# Shaping a nanobody against a Leptospira STAS domain

The target is a STAS domain-containing protein from Leptospira, and the sequence used here may be one domain of it. The binding site spans helices and adjoining loops that mix hydrophobic, polar and charged side chains.

Target sequence: MSDKILVEEKGNTIRVRFMDQILDGNAPELREILADILEKNVQEIYLDLEKVVIVSSLGISRLLSFKNKADEKKMTVKIVNIQDKLKETLKKLMLDQFFGI

Starting nanobody: ELQLVESGGGLVQAGGSLTVSCAASGFTVRNADLGWSRQAPGKERELVAGIYGDDVKLYADTVKGRFTISRDNAKNTLYLQMNSLKPEDTAMYYCARIEFSVGGIDADMYWGQGTQVTVSG

Modelled complex:
Amino acid sequence: MSDKILVEEKGNTIRVRFMDQILDGNAPELREILADILEKNVQEIYLDLEKVVIVSSLGISRLLSFKNKADEKKMTVKIVNIQDKLKETLKKLMLDQFFGI
Amino acid sequence: ELQLVESGGGLVQAGGSLTVSCAASGFTVRNADLGWSRQAPGKERELVAGIYGDDVKLYADTVKGRFTISRDNAKNTLYLQMNSLKPEDTAMYYCARIEFSVGGIDADMYWGQGTQVTVSG
């Protein structure tokens, strides 16, 4: 079973920790986990990117789709613990605005 | 043999509108991460509009509410509709393809030769 994505639910909050340095090396598992979270009765979702150095185009696409669907359900999605270099890359692409970084 | 060819630039009065286009070849604009950058004389190139994934559209604060990015998958073309133009919008406008590198440290941008937009008044 995957130890590459750790999901912790506490109250109305879920924290998703991405354990690989590359986000989206395992797209089917990521997609399934994110879909399951959208069916939960929670208000806050934290995407913990502490270990993530690299985000692929497919990885970005998964997170964009997830946040859109969460917004429709009035769930808040935030990225936390993002490394400075990755944050700078997202800022250049205005993706920091979308994820509230 | 990727090509991005911008067109539709010109001279327009302040408050006016203009649409610039970007014909792409060598790749499909469908699901590509694309954008419009601009460069005014003496300034750094800046990304002013981006379209990502399933049409998530993002804009720089300086153009938000005035500019609209879109794509036509059948024509393999990217558009930027610019309304309420200001003299400060005067720049060479570049269509950009955005690729997140395998190294993930930076994103690569590929763009064409640009189309000039000049806003007078």
């Amino acid at each position: 079973m995957s130890d590459k994505i750790l999901v912790e639910e506490k109250g109305n909050t879920i924290r998703v920790r991405f354990m690989d340095q590359i986000l989206d090396g395992n797209a089917p598992e990521l997609r399934e986990i994110l879909a399951d979270i959208l069916e939960k009765n929670v208000q806050e979702i934290y995407l913990d990117l502490e270990k993530v150095v690299i985000v692929s185009s497919l990885g970005i696409s998964r997170l964009l789709s997830f946040k859109n669907k969460a917004d429709e359900k009035k769930m808040t999605v935030k990225i936390v613990n993002i490394q400075d270099k990755l944050k700078e890359t997202l800022k250049k692409l205005m993706l920091d605005q979308f994820f509230g970084i | 043999e990727l090509q991005l060819v911008e067109s539709g630039g010109g001279l327009v009065q302040a408050g006016g509108s203009l649409t610039v286009s970007c014909a792409a070849s060598g790749f499909t604009v469908r699901n590509a991460d694309l954008g419009w950058s601009r460069q005014a004389p003496g300034k750094e190139r800046e990304l002013v509009a981006g379209i990502y994934g399933d049409d998530v559209k993002l804009y720089a604060d300086t153009v938000k509410g005035r500019f609209t990015i879109s794509r036509d998958n059948a024509k393999n073309t990217l558009y930027l509709q610019m309304n309420s133009l200001k003299p400060e919008d005067t720049a060479m406008y570049y269509c950009a393809r955005i690729e997140f590198s395998v190294g993930g440290i930076d994103a690569d941008m590929y763009w064409g030769q640009g189309t000039q937009v000049t806003v007078s008044g």

All structures and changes in binding described here are computed, not measured. Numbering is sequential along each chain and follows no antibody scheme. Each candidate is built on the running best and compared with it, beginning with the starting nanobody.

## The CDR2 and CDR3 loops

Predicted affinity goes up for the first candidate, which combines Gly53 to Ala in CDR2 with Gly104 to Ser in CDR3. Gly53 only grazes target Leu64, whereas alanine rests against both Ser61 and Leu64. Position 104 stays at the fringe of target Ile54. Replacing glycines may steady the loops, but neither substitution can be credited alone. Both are carried forward.

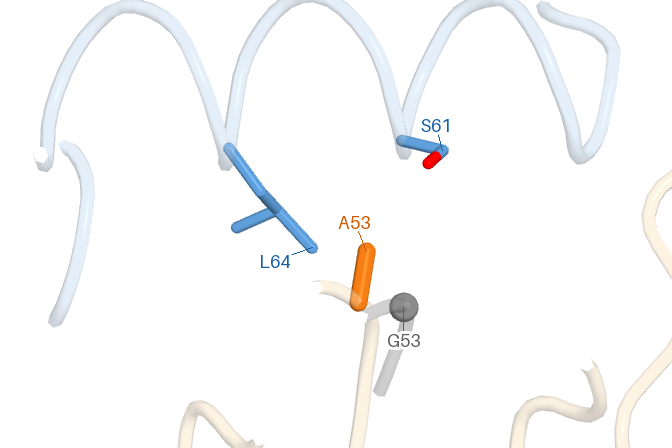
Gly53 to Ala, with the old residue in gray, the new one in orange and target Ser61 and Leu64 in blue. Dashes in these pictures mark polar contacts in a single prediction; the discussion ignores those that don't recur across predictions.

In this binder, Val56 to Phe is predicted to reduce binding sharply. The CDR2 valine lies against target Phe98, and with phenylalanine the nanobody cannot be placed reliably. The ring may be too large for the space, and valine stays.

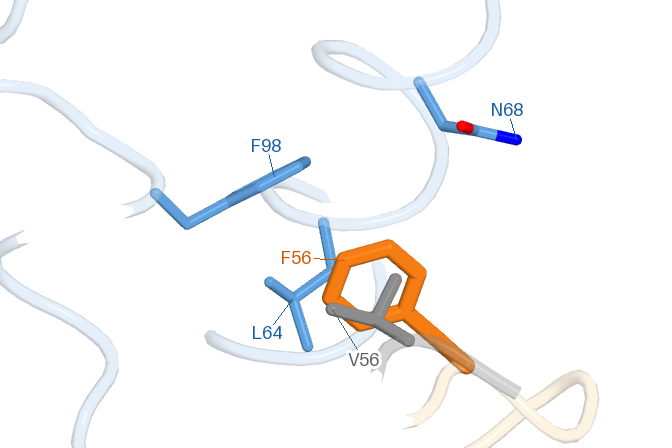
Val56 to Phe, with target Leu64, Asn68 and Phe98.

Carrying Gly103 to His, the binder is expected to attach more firmly. Both residues merely brush target Ile54, but the binder's Phe100 gains contact with target Leu95. The benefit may therefore be indirect, through the shape of CDR3. His103 joins the running best.

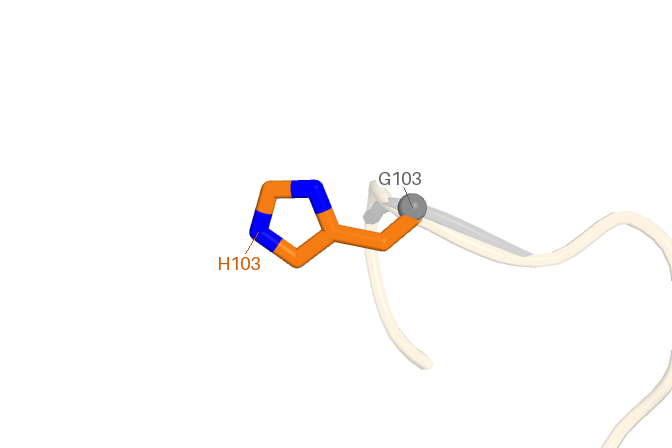
Gly103 to His, with no target residue near enough to be drawn.

The candidate pairing Tyr52 to Arg with Phe100 to Leu shows a large loss in predicted affinity. In the running best, Tyr52 meets target Leu64, Leu93 and Leu95 and hydrogen bonds to the Leu93 backbone. Phe100 covers target Val55, Ser56, Ser57, Ile60, Leu93 and Leu95, and its backbone hydrogen bonds to Ser57. Without these rings, no dependable binding arrangement emerges. The blame cannot be divided, and both substitutions are dropped.

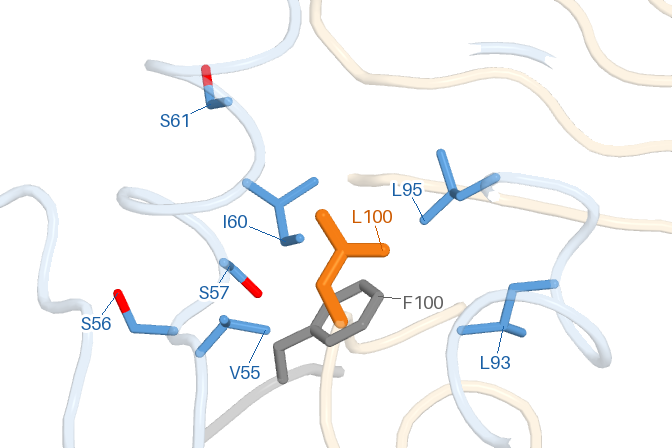
Phe100 to Leu, laid onto the earlier pose, with target residues including Ser57, Ile60, Leu93 and Leu95.

Tyr52 to Glu, applied alone, yields a far looser binder in the prediction. Again the complex has no trustworthy pose. A carboxylate is probably a poor substitute for an aromatic ring among the target's leucines, so tyrosine remains.

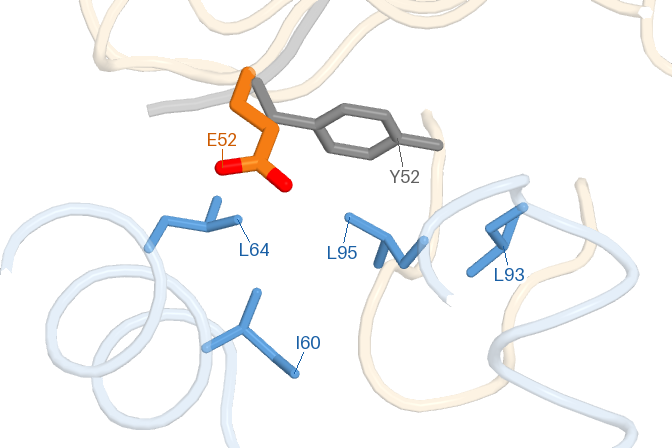
Tyr52 to Glu, laid onto the earlier pose, with target Ile60, Leu64, Leu93 and Leu95.

Predicted affinity for the Ala53 to Gly reversion stays about the same. Contact with target Ser61 and Leu64 fades, so the methyl group appears to matter little once His103 and Ser104 are present. The running best keeps alanine.

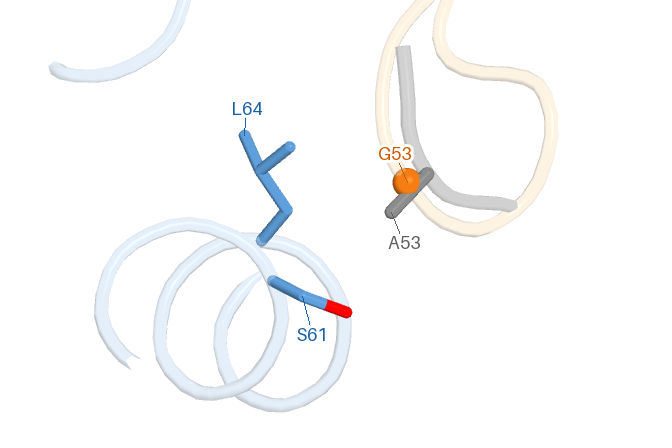
Ala53 to Gly, beside target Ser61 and Leu64.

## Along CDR3

In this binder, Ile98 to Ala greatly reduces modelled binding. Isoleucine presses against target Leu93, which alanine scarcely reaches. The nanobody shifts, gaining polar contacts with target Ser57 and Arg62, while its Leu47 loses target Leu93 and its Tyr52 loses the hydrogen bond to that residue's backbone. Hydrophobic cover over Leu93 seems important, and Ile98 is retained.

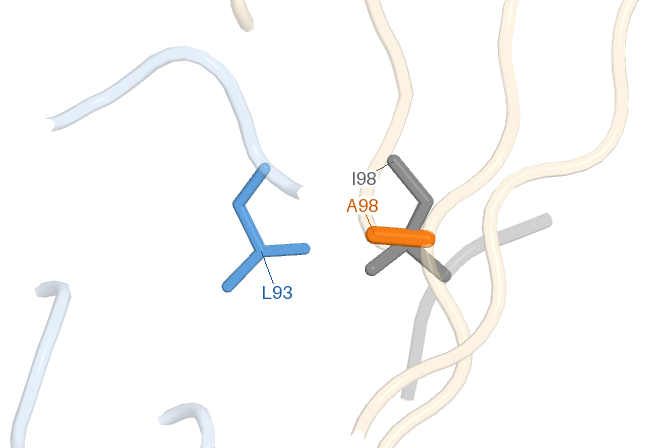
Ile98 to Ala, facing target Leu93.

Carrying Phe100 to Thr, the binder is predicted to attach less firmly. Of the broad target surface beneath the ring, threonine holds only Leu93, and the pose shifts here too. A small polar side chain probably cannot span this patch, so phenylalanine stays.

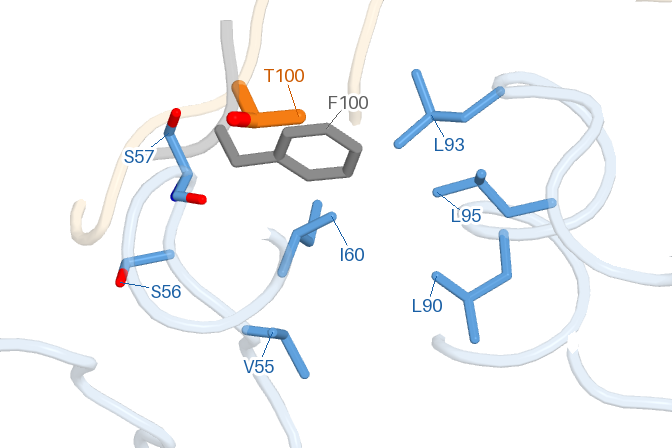
Phe100 to Thr, with target residues including Val55, Ser57, Ile60, Leu93 and Leu95.

The Val102 to Thr candidate shows essentially no change in computed affinity. The two side chains have similar shapes and both lean on target Ile22, apparently with little cost for the hydroxyl. The substitution is not adopted.

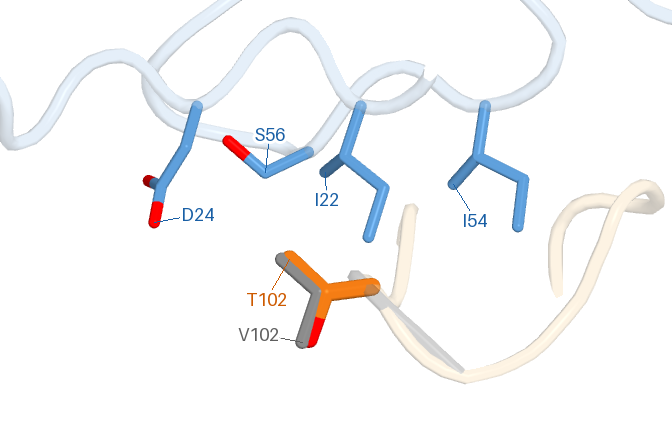
Val102 to Thr, near target Ile22, Asp24, Ile54 and Ser56.

Glu99 to Gln yields a binder predicted to be equivalent to the running best. Either residue only skims target Ser57, which suggests that the negative charge contributes little. Glu99 remains.

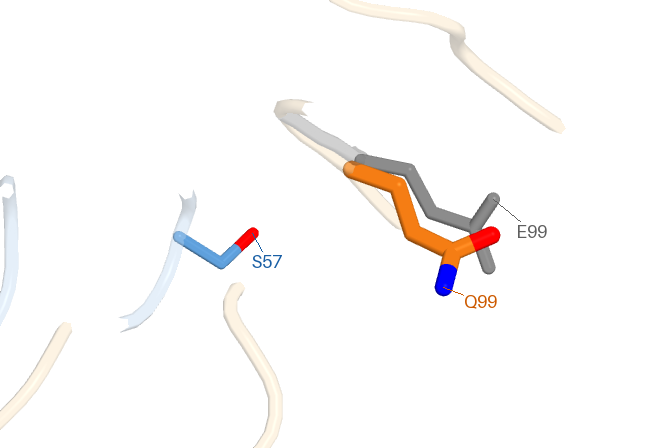
Glu99 to Gln, beside target Ser57.

Predicted affinity for the Ser104 to Met candidate goes down. Like serine, methionine hardly engages target Ile54. Elsewhere, the binder's Phe100 loses its contact with target Val55 and its main-chain pairing with Ser57, and the binder's Asp106 loses a hydrogen bond to target Thr89. The longer side chain may disturb the loop, and serine is kept.

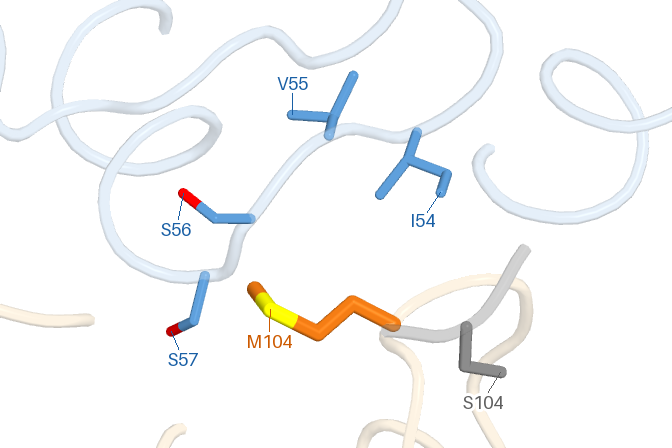
Ser104 to Met, with target Ile54, Val55, Ser56 and Ser57.

## Across the target's helices and neighbouring loops

In this binder, Leu58 to Trp in CDR2 is expected to reduce binding severely. Leucine nestles against target Met94, Leu95 and Phe98. Tryptophan keeps Phe98 but trades the others for Leu64 as the nanobody moves. Its rigid bulk may be hard to accommodate, and the candidate is set aside.

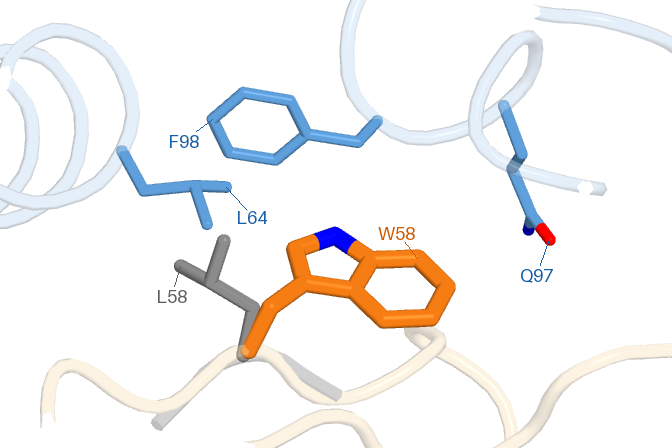
Leu58 to Trp, with the old binder laid onto the new pose beside target Leu64, Gln97 and Phe98.

Carrying Asp33 to Glu in CDR1 and Glu99 to Asp in CDR3, the binder is modelled as attaching less firmly. Both original residues make only marginal contact with target Ser57, whereas Glu33 hydrogen bonds to target Ser61 and Asp99 to target Ser57. However, the binder's Phe100 loses its main-chain pairing with Ser57, and contacts with target Gln97 and Ile22 disappear. The new bonds may come at the expense of better ones, and neither substitution is kept.

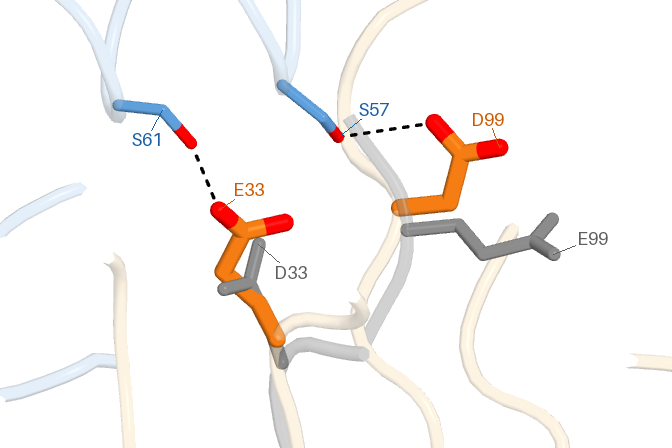
Asp33 to Glu and Glu99 to Asp, with target Ser57 and Ser61.

The Val102 to Arg candidate shows no appreciable change in predicted affinity. Hydrophobic contact with target Ile22 gives way to a salt bridge with target Asp24, perhaps an even exchange. Valine stays.

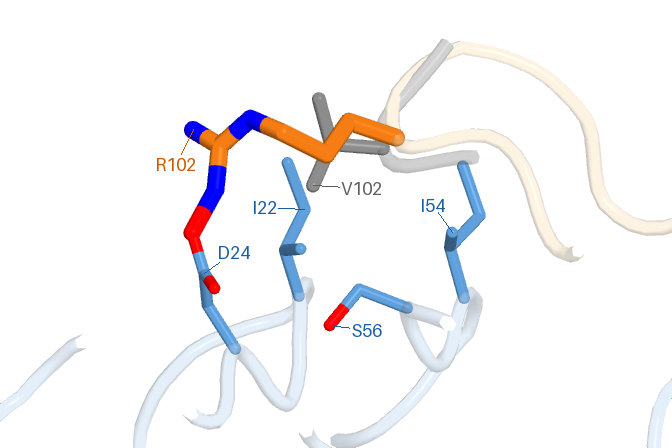
Val102 to Arg, near target Ile22, Asp24, Ile54 and Ser56.

Ile105 to Ala, applied to the running best, yields a much tighter predicted binder. Isoleucine touches target Val53, Ile54 and Lys85, whereas alanine sits against the helix at Lys85 and Leu86, with a backbone hydrogen bond to Thr89. The pose shifts: the binder's Asp33 now bonds to target Ser57, and its Ala53 meets target Leu58 and bonds through its backbone to Ser61. The binder's Tyr52 gives up target Leu95 and the bond to Leu93.

The smaller side chain may let CDR3 settle against the helix. Similar shifts accompany several weaker candidates, so movement alone does not explain the gain. Ala105 is carried forward.

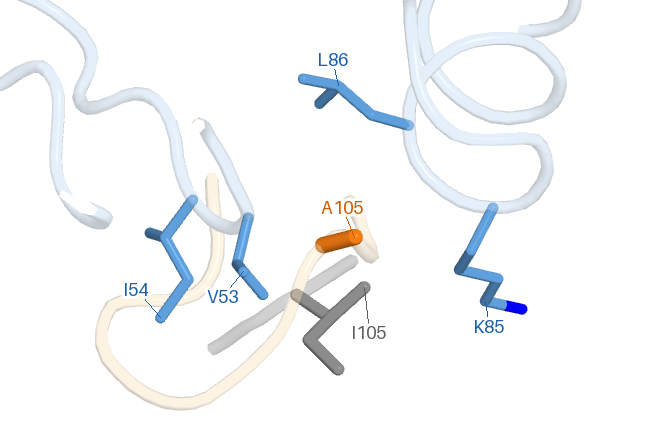
Ile105 to Ala, with target Val53, Ile54, Lys85 and Leu86.

## The CDR2 face

Predicted affinity for the Tyr52 to Phe candidate goes down. Tyrosine now rests on target Leu64, and phenylalanine reaches Ile60 and Ser61 as well. Meanwhile, the binder's Ala53 loses its new contacts and its Val56 parts from target Leu64. Tyrosine shows no hydrogen bond to the target in this pose, so the contacts do not directly explain the value of its hydroxyl. Tyr52 is retained.

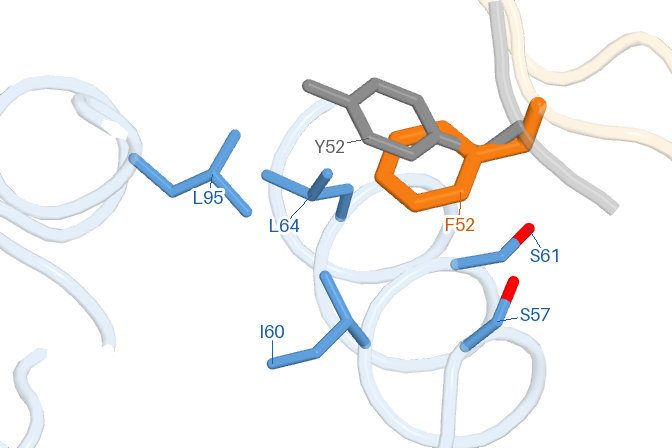
Tyr52 to Phe, with target Ser57, Ile60, Ser61, Leu64 and Leu95.

In this binder, Leu58 to Arg leaves predicted binding about the same. Arginine preserves leucine's contact with target Phe98, lies along Met94 and hydrogen bonds to its backbone. The pose shifts, recovering contacts with target Leu93 while surrendering bonds to Ser57 and Ser61, changes that may offset each other. The running best keeps leucine.

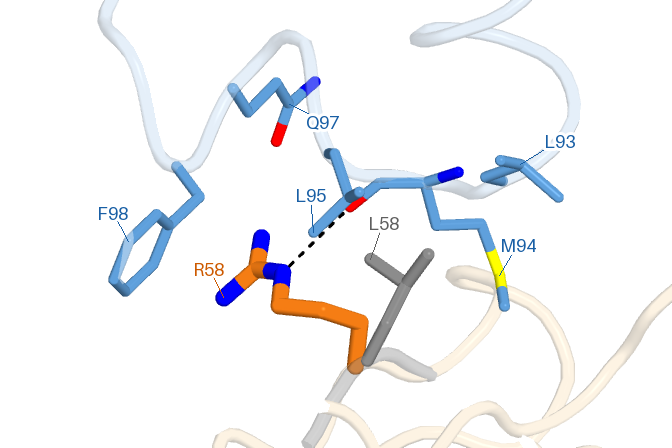
Leu58 to Arg, with the old binder laid onto the new pose beside target residues including Leu93, Met94 and Phe98.

## The whole interface

The best design overall carries Gly53 to Ala, Gly103 to His, Gly104 to Ser and Ile105 to Ala. Its predicted binding is far better than that of the starting nanobody, and its interface is modelled with confidence.

Final sequence: ELQLVESGGGLVQAGGSLTVSCAASGFTVRNADLGWSRQAPGKERELVAGIYADDVKLYADTVKGRFTISRDNAKNTLYLQMNSLKPEDTAMYYCARIEFSVHSADADMYWGQGTQVTVSG

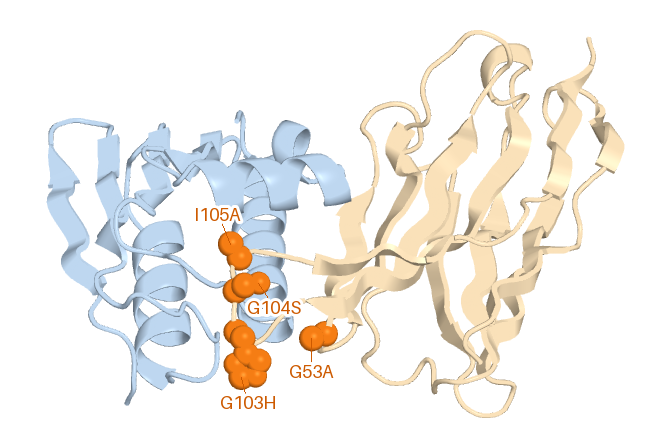
The final complex, with the target in pale blue, the binder in pale orange and side chains that differ from the start as orange spheres.

The predictions favor a binder that covers the target's hydrophobic surface at Ile60, Leu64, Leu93 and Phe98. On the nanobody, this means tyrosine at 52, phenylalanine at 100, a substantial aliphatic side chain at 98 and a compact one at 56. Position 58 accepts leucine or flexible arginine. Around this core, the binder's framework residues Leu47 and Trp111 meet target Met94, while its Asp54 and Asp106 form salt bridges with target Arg62 and Lys92, although no candidate tests these contacts.

In CDR3, the predictions favor a small residue at 105, histidine over glycine at 103 and serine over methionine at 104, while 102 tolerates polar or charged replacements. They weigh against negative charge or loss of the hydroxyl at 52, large rings at 56 or 58, small side chains at 98 or 100, and added hydrogen bonds that displace existing contacts.